Nanobody variants against Protein C10

A binder for Protein C10 from Euthyneura faced a largely helical site that mixed nonpolar side chains with charged ones. Covering nonpolar surface is generally favorable, but stripping water from a charge is costly unless a suitable partner takes its place.

The target sequence was: MMALGKSQFSLADCKVALREILDTYNVPENAARLEEARIASGNDMLKSMQNFFPLATQMQMQVIQRFGFLPDGEGLVQFTKAVRSYEEQDQDVRQLNDQLRSILIPSVNVPYPVSPTVNQNGVS

The starting nanobody (VHH) was: QLQLVESGGGLVQPGGSLRLSCAASGFIDDDDFMAWVRQPHGKGLEYIAQIDLRNGNTYYSDSVKGRFTISRDNAKNTLYLQMNSLKPEDTAMYYCAKSPLPGTQRFDYKGQGTQVTVSS

The predicted pose of the binder on its target:
Amino acid sequence: MMALGKSQFSLADCKVALREILDTYNVPENAARLEEARIASGNDMLKSMQNFFPLATQMQMQVIQRFGFLPDGEGLVQFTKAVRSYEEQDQDVRQLNDQLRSILIPSVNVPYPVSPTVNQNGVS
Amino acid sequence: QLQLVESGGGLVQPGGSLRLSCAASGFIDDDDFMAWVRQPHGKGLEYIAQIDLRNGNTYYSDSVKGRFTISRDNAKNTLYLQMNSLKPEDTAMYYCAKSPLPGTQRFDYKGQGTQVTVSS
């Protein structure tokens, strides 16, 4: 399995891959599992590294494998770098990647319950 | 090639404060994640704080939440860790690290560390 080939991963592929990752997160069964992991982790970084991040990145790995990246940590790094190169050229890629990043690390202004008068900004 | 250099460590009494700096020489991708991790003597690395350089979102371990603050100088290649209300259990070597991925100990770059010792 080839780890990365520049000529194999086009701008169009990049948009499709990002949308498929986001769609994968939104499949009801997956969304429920991610939400359960997020609730179980709360704001605890250790629990998030044990429960939430492995699950979320496993879903990404399943998608990127179809685009020629290894389904492991190195493949995910290479995918991430390829996305960034396209962000410089295309605002749709930037928008999609922003959505992905906000799911992975939400705004810190929402890590605890706050009074209703406080401006909350969760995942954007 | 990017290098990260931590500074600001030292000996401090319990309840004291320190501010750690991480100076970067070289290019930092604004889409990376940066973190402070620490290693108490004879133990493994403990993740303490992470920041998404792109949007400024931060994440803290429960052991430091409310006492430590990670921040970045927007005009400079410098990451900070403000440490307040220090406790003896905060004694460790503190490292600045950078990764293209959040929530991982897979770092592209990690500095040499700066020692923090909290003791009476």

All structures and binding outcomes here were computed predictions, not laboratory measurements. Numbering is sequential along each chain and follows no antibody scheme. Each mutant of the binder was built on and compared with the baseline, the best design up to that point.

Y59D+D108Y replaced binder Tyr59, which lay against target Asn43, Met45 and Ser48 and hydrogen-bonded to the serine, and binder Asp108, which had no steady contact. In terms of predicted binding, it was a large step backward. No reliable pose emerged. Putting a charge beside Met45 may have been costly, but the two changes were not separated.

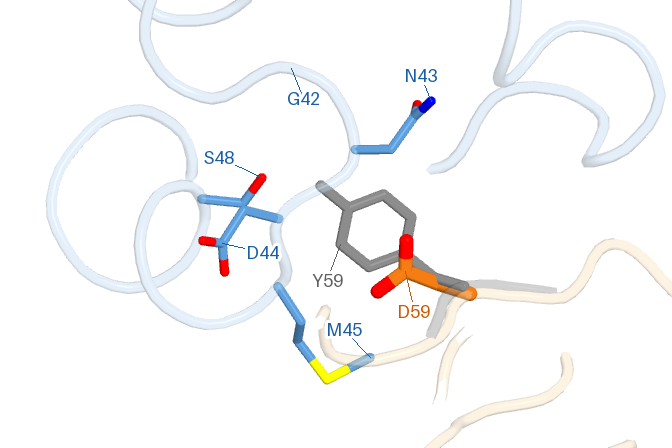
Y59D laid onto the earlier pose, with the old side chain gray, the new one orange, and target residues including Asn43, Met45 and Ser48 blue. The close-ups each come from a single predicted structure, whose polar contacts are dashed; a bond that most other predictions lack is treated as absent in the text.

P100Q altered binder Pro100, which touched target Val77 and made a backbone hydrogen bond to Arg84. As a result, predicted affinity was lost. The complex could not be modelled with confidence, though a polar amide was probably a poor neighbor for Val77.

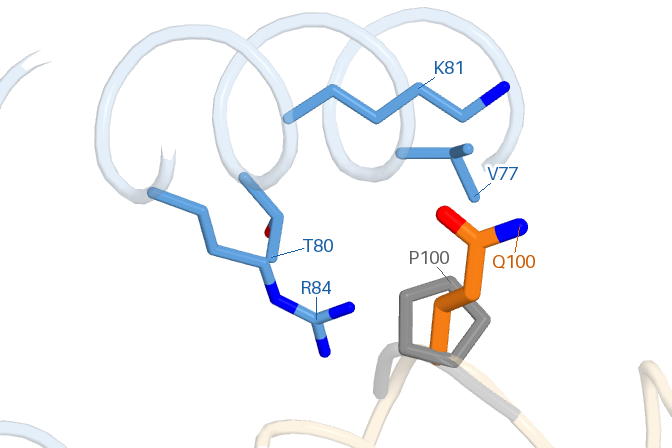
P100Q beside target Val77, Thr80, Lys81 and Arg84.

D52S+R54M removed the salt bridges from binder Asp52 to target Arg101 and from binder Arg54 to target Glu87 and Asp98. With both changes in place, the nanobody was expected to bind about as before, and the baseline stayed. Ser52 found no steady partner, while Met54 met target Ile105. The pose shifted, and new salt bridges from binder Asp31 and Asp108 to target Arg101 and Lys81, respectively, may have offset the losses.

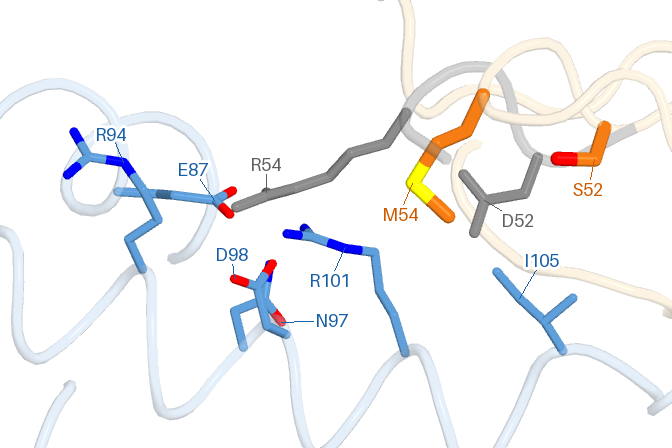
D52S+R54M near target Glu87, Asp98, Arg101 and Ile105.

P100V exchanged the proline beside target Val77 for a branched hydrocarbon. Against the baseline, its computed binding was judged better, and it was carried forward. Val100 kept the proline's contacts and also reached target Thr80. Together with the glutamine result, this suggested a spot suited to a compact nonpolar group.

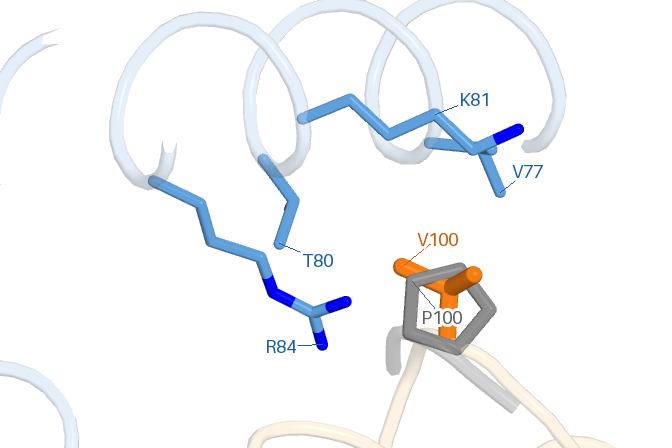
P100V beside target Val77, Thr80, Lys81 and Arg84.

D29Y replaced binder Asp29, which formed a salt bridge with target Arg84. It was predicted to impair binding severely. The tyrosine rested against Arg84, but binder Asp31 lost its backbone hydrogen bond to that residue. A neutral ring apparently could not stand in for the negative charge.

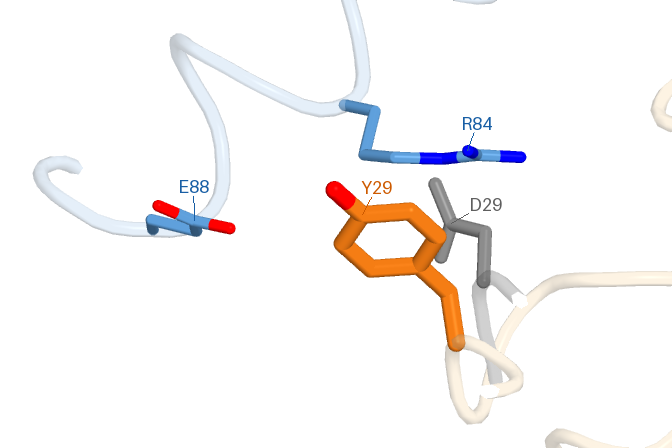
D29Y with target Arg84 and Glu88.

D32Q+N57F altered binder Asp32, also salt-bridged to target Arg84, and binder Asn57, which in this baseline touched target Ser107. For modelled binding, the pair was a major setback. Its placement was uncertain, and although the lost charge was a plausible cause, the phenylalanine may have contributed.

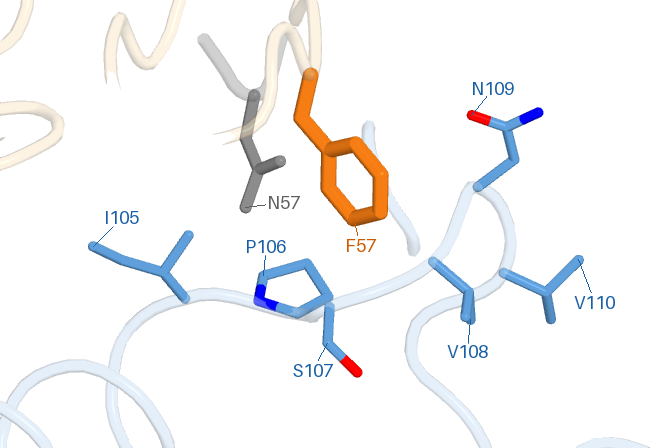
N57F alongside the target stretch from Ile105 to Val110.

P102L replaced binder Pro102, which sat against target Ile105. Predicted affinity fell as a result. The leucine additionally reached target Phe53 and Leu104, but the pose moved. The proline's hold on the loop's shape may have mattered more than the extra nonpolar contact.

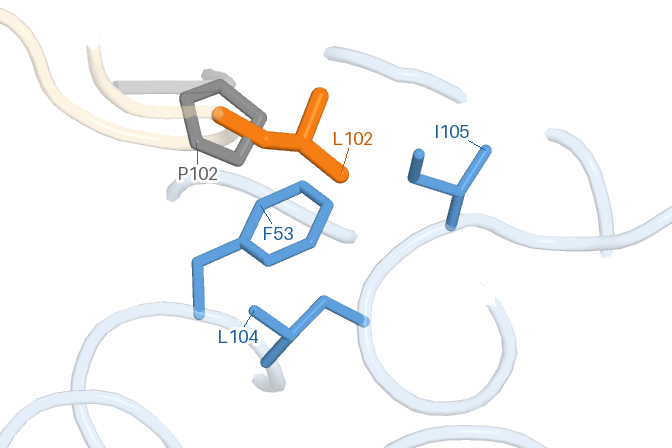
P102L with target Phe53, Leu104 and Ile105.

D32W changed only binder Asp32, the salt-bridge partner of target Arg84. With tryptophan there, the nanobody was expected to bind far more loosely. The indole merely grazed target Arg84 and Arg101, and packing gained elsewhere did not compensate, which pointed to the importance of the carboxylate.

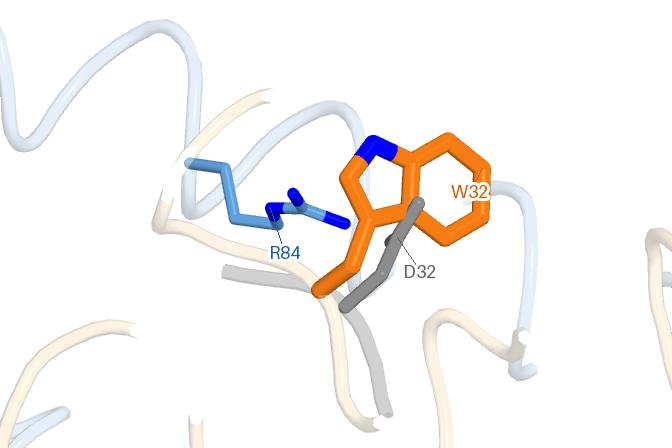
D32W beside target Arg84.

G103Q added a side chain at binder Gly103, which only brushed target Met49 and Phe53. Its computed binding was judged worse than the baseline's. The glutamine met target Phe53 and Thr57 in a shifted pose, and its amide may have been ill suited to these largely nonpolar surroundings.

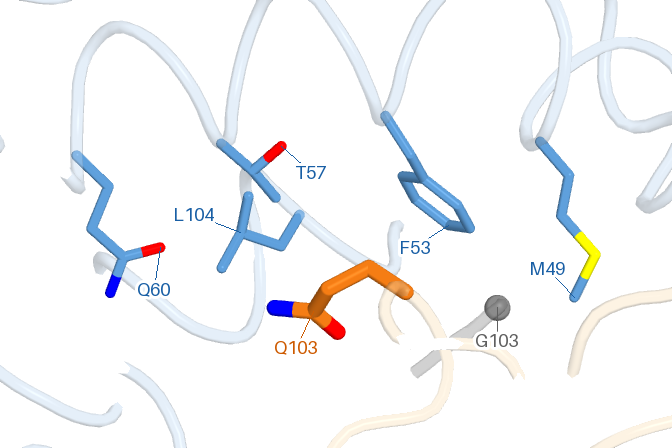
G103Q near target Met49, Phe53 and Thr57.

G103F put an aromatic ring on the same lightly engaged glycine. It was predicted to improve binding and joined P100V in the baseline. Phe103 nestled against target Met49, Phe53 and Ile105. Since glutamine had also added bulk, the benefit probably came from burying hydrophobic surface.

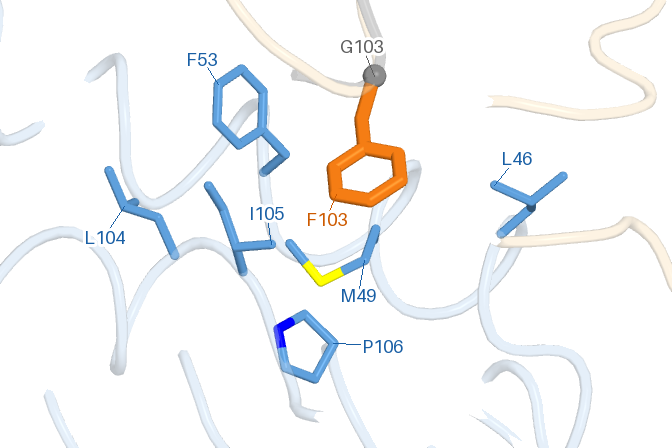
G103F among target Met49, Phe53 and Ile105.

R106Y replaced binder Arg106, which lay on target Gly73 and formed a salt bridge with Glu74. In terms of predicted binding, this was a step backward. The tyrosine kept the Gly73 contact, and binder Phe33 and Val100 gained packing, so the missing charge pair was the likely cost.

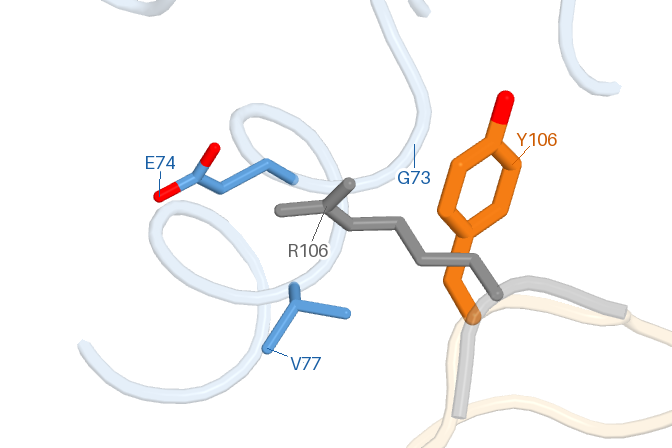
R106Y with target Gly73, Glu74 and Val77.

F33Q+V100Q put amides at binder Phe33, which touched target Ile105, and binder Val100, which touched target Val77 and Thr80. As a result, much predicted affinity was lost. No dependable pose was found. The loss fitted the earlier glutamine result at position 100, though each change's share was unknown.

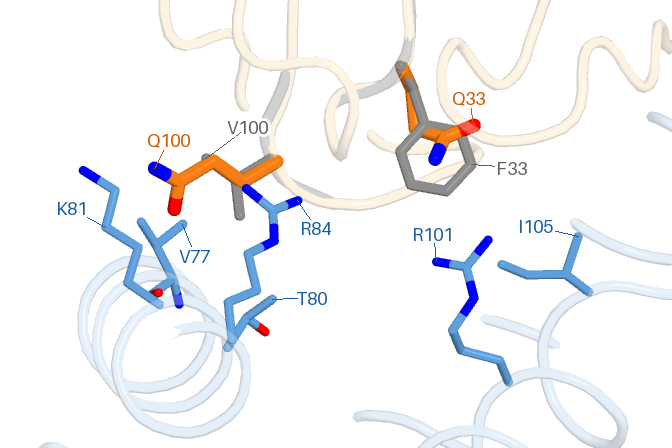
F33Q+V100Q laid onto the earlier pose, near target Val77, Thr80, Arg101 and Ile105.

D32K+R106E reversed the binder charges paired with target Arg84 and Glu74, respectively. With these reversals, the nanobody was expected to bind much more weakly. It could not be placed reliably, but repulsion at either former salt bridge was a reasonable explanation.

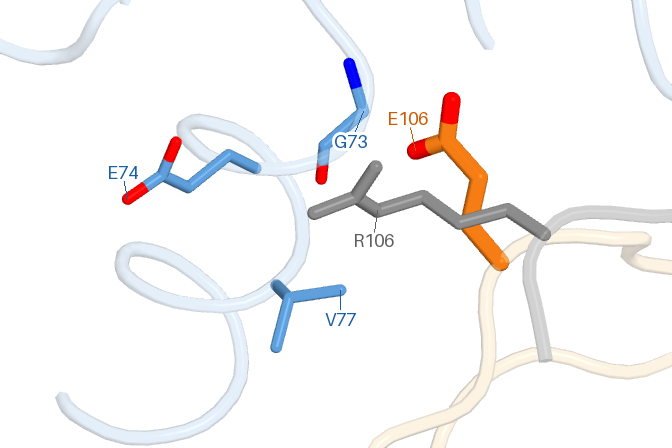
R106E with target Gly73, Glu74 and Val77.

T58N altered binder Thr58, which skimmed target Val108. Its computed binding was judged roughly equivalent to the baseline's, and it was not kept. The asparagine made the same glancing contact, suggesting that this position contributed little.

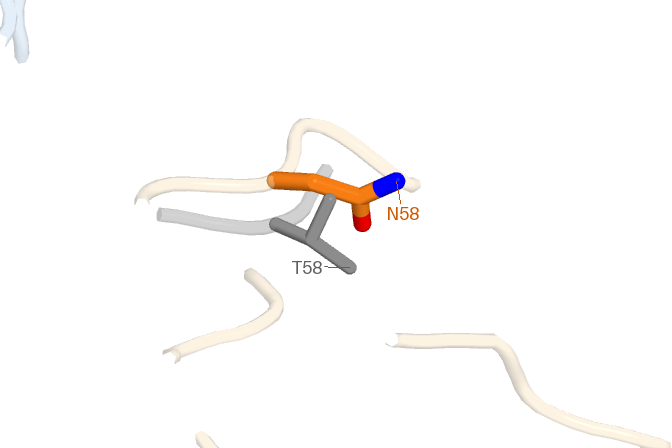
T58N, with no target residue near enough to be drawn.

D31R+Q105F replaced binder Asp31, which contacted target Arg84 but sat near the like-charged Glu87, and binder Gln105, which had no steady partner. The pair was predicted to improve binding and was kept. Arg31 formed a salt bridge with target Glu88 and hydrogen-bonded to the backbone of Arg84, despite that residue's positive charge. Phe105 covered target Met49, and binder Phe103 gained contact with target Ser48, although binder Val100 lost its backbone hydrogen bond. Better charge matching, added nonpolar burial or both could have been responsible.

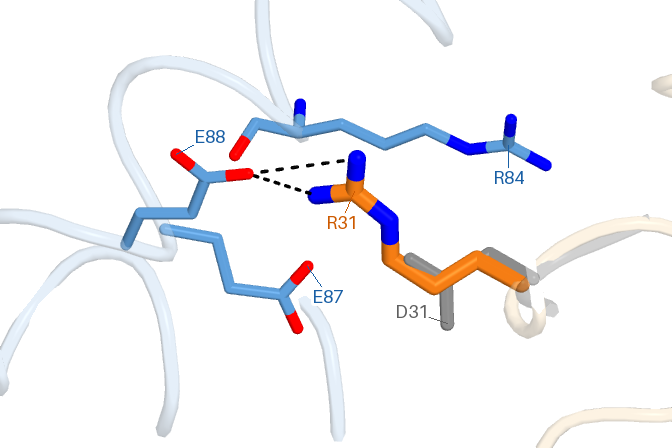
D31R with target Arg84, Glu87 and Glu88.

The best design overall carried D31R+P100V+G103F+Q105F. Its interface was modelled with confidence, and its predicted binding was far better than that of the starting nanobody.

Its sequence was: QLQLVESGGGLVQPGGSLRLSCAASGFIDDRDFMAWVRQPHGKGLEYIAQIDLRNGNTYYSDSVKGRFTISRDNAKNTLYLQMNSLKPEDTAMYYCAKSVLPFTFRFDYKGQGTQVTVSS

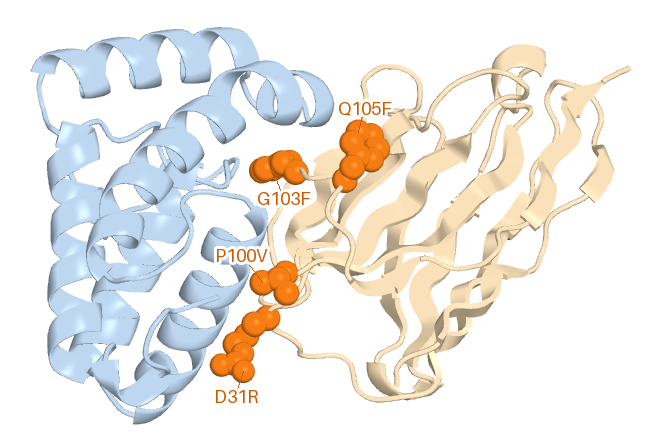
The whole final complex, with the target pale blue, the binder pale orange and the side chains that differ from the start as orange spheres.

The predictions favored a binder that met target Arg84 with acidic side chains at positions 29 and 32 and covered the target's nonpolar surface with hydrophobic ones. That meant a compact valine at binder position 100 against target Val77 and Thr80, proline at 102, and phenylalanine at 103 against target Met49 and Phe53. They also favored arginine at binder position 106, although its salt bridge to target Glu74 was absent from the final model. Binder Arg31 and Phe105 were supported only as a pair, and the case for keeping Phe33 and Tyr59 likewise rested on double mutants. Binder position 58, and 52 and 54 together, tolerated the changes tried. The predictions argued against removing the acids facing Arg84, placing glutamine at binder positions 100 or 103, and trading the binder's rigid Pro102 for leucine merely to add contact.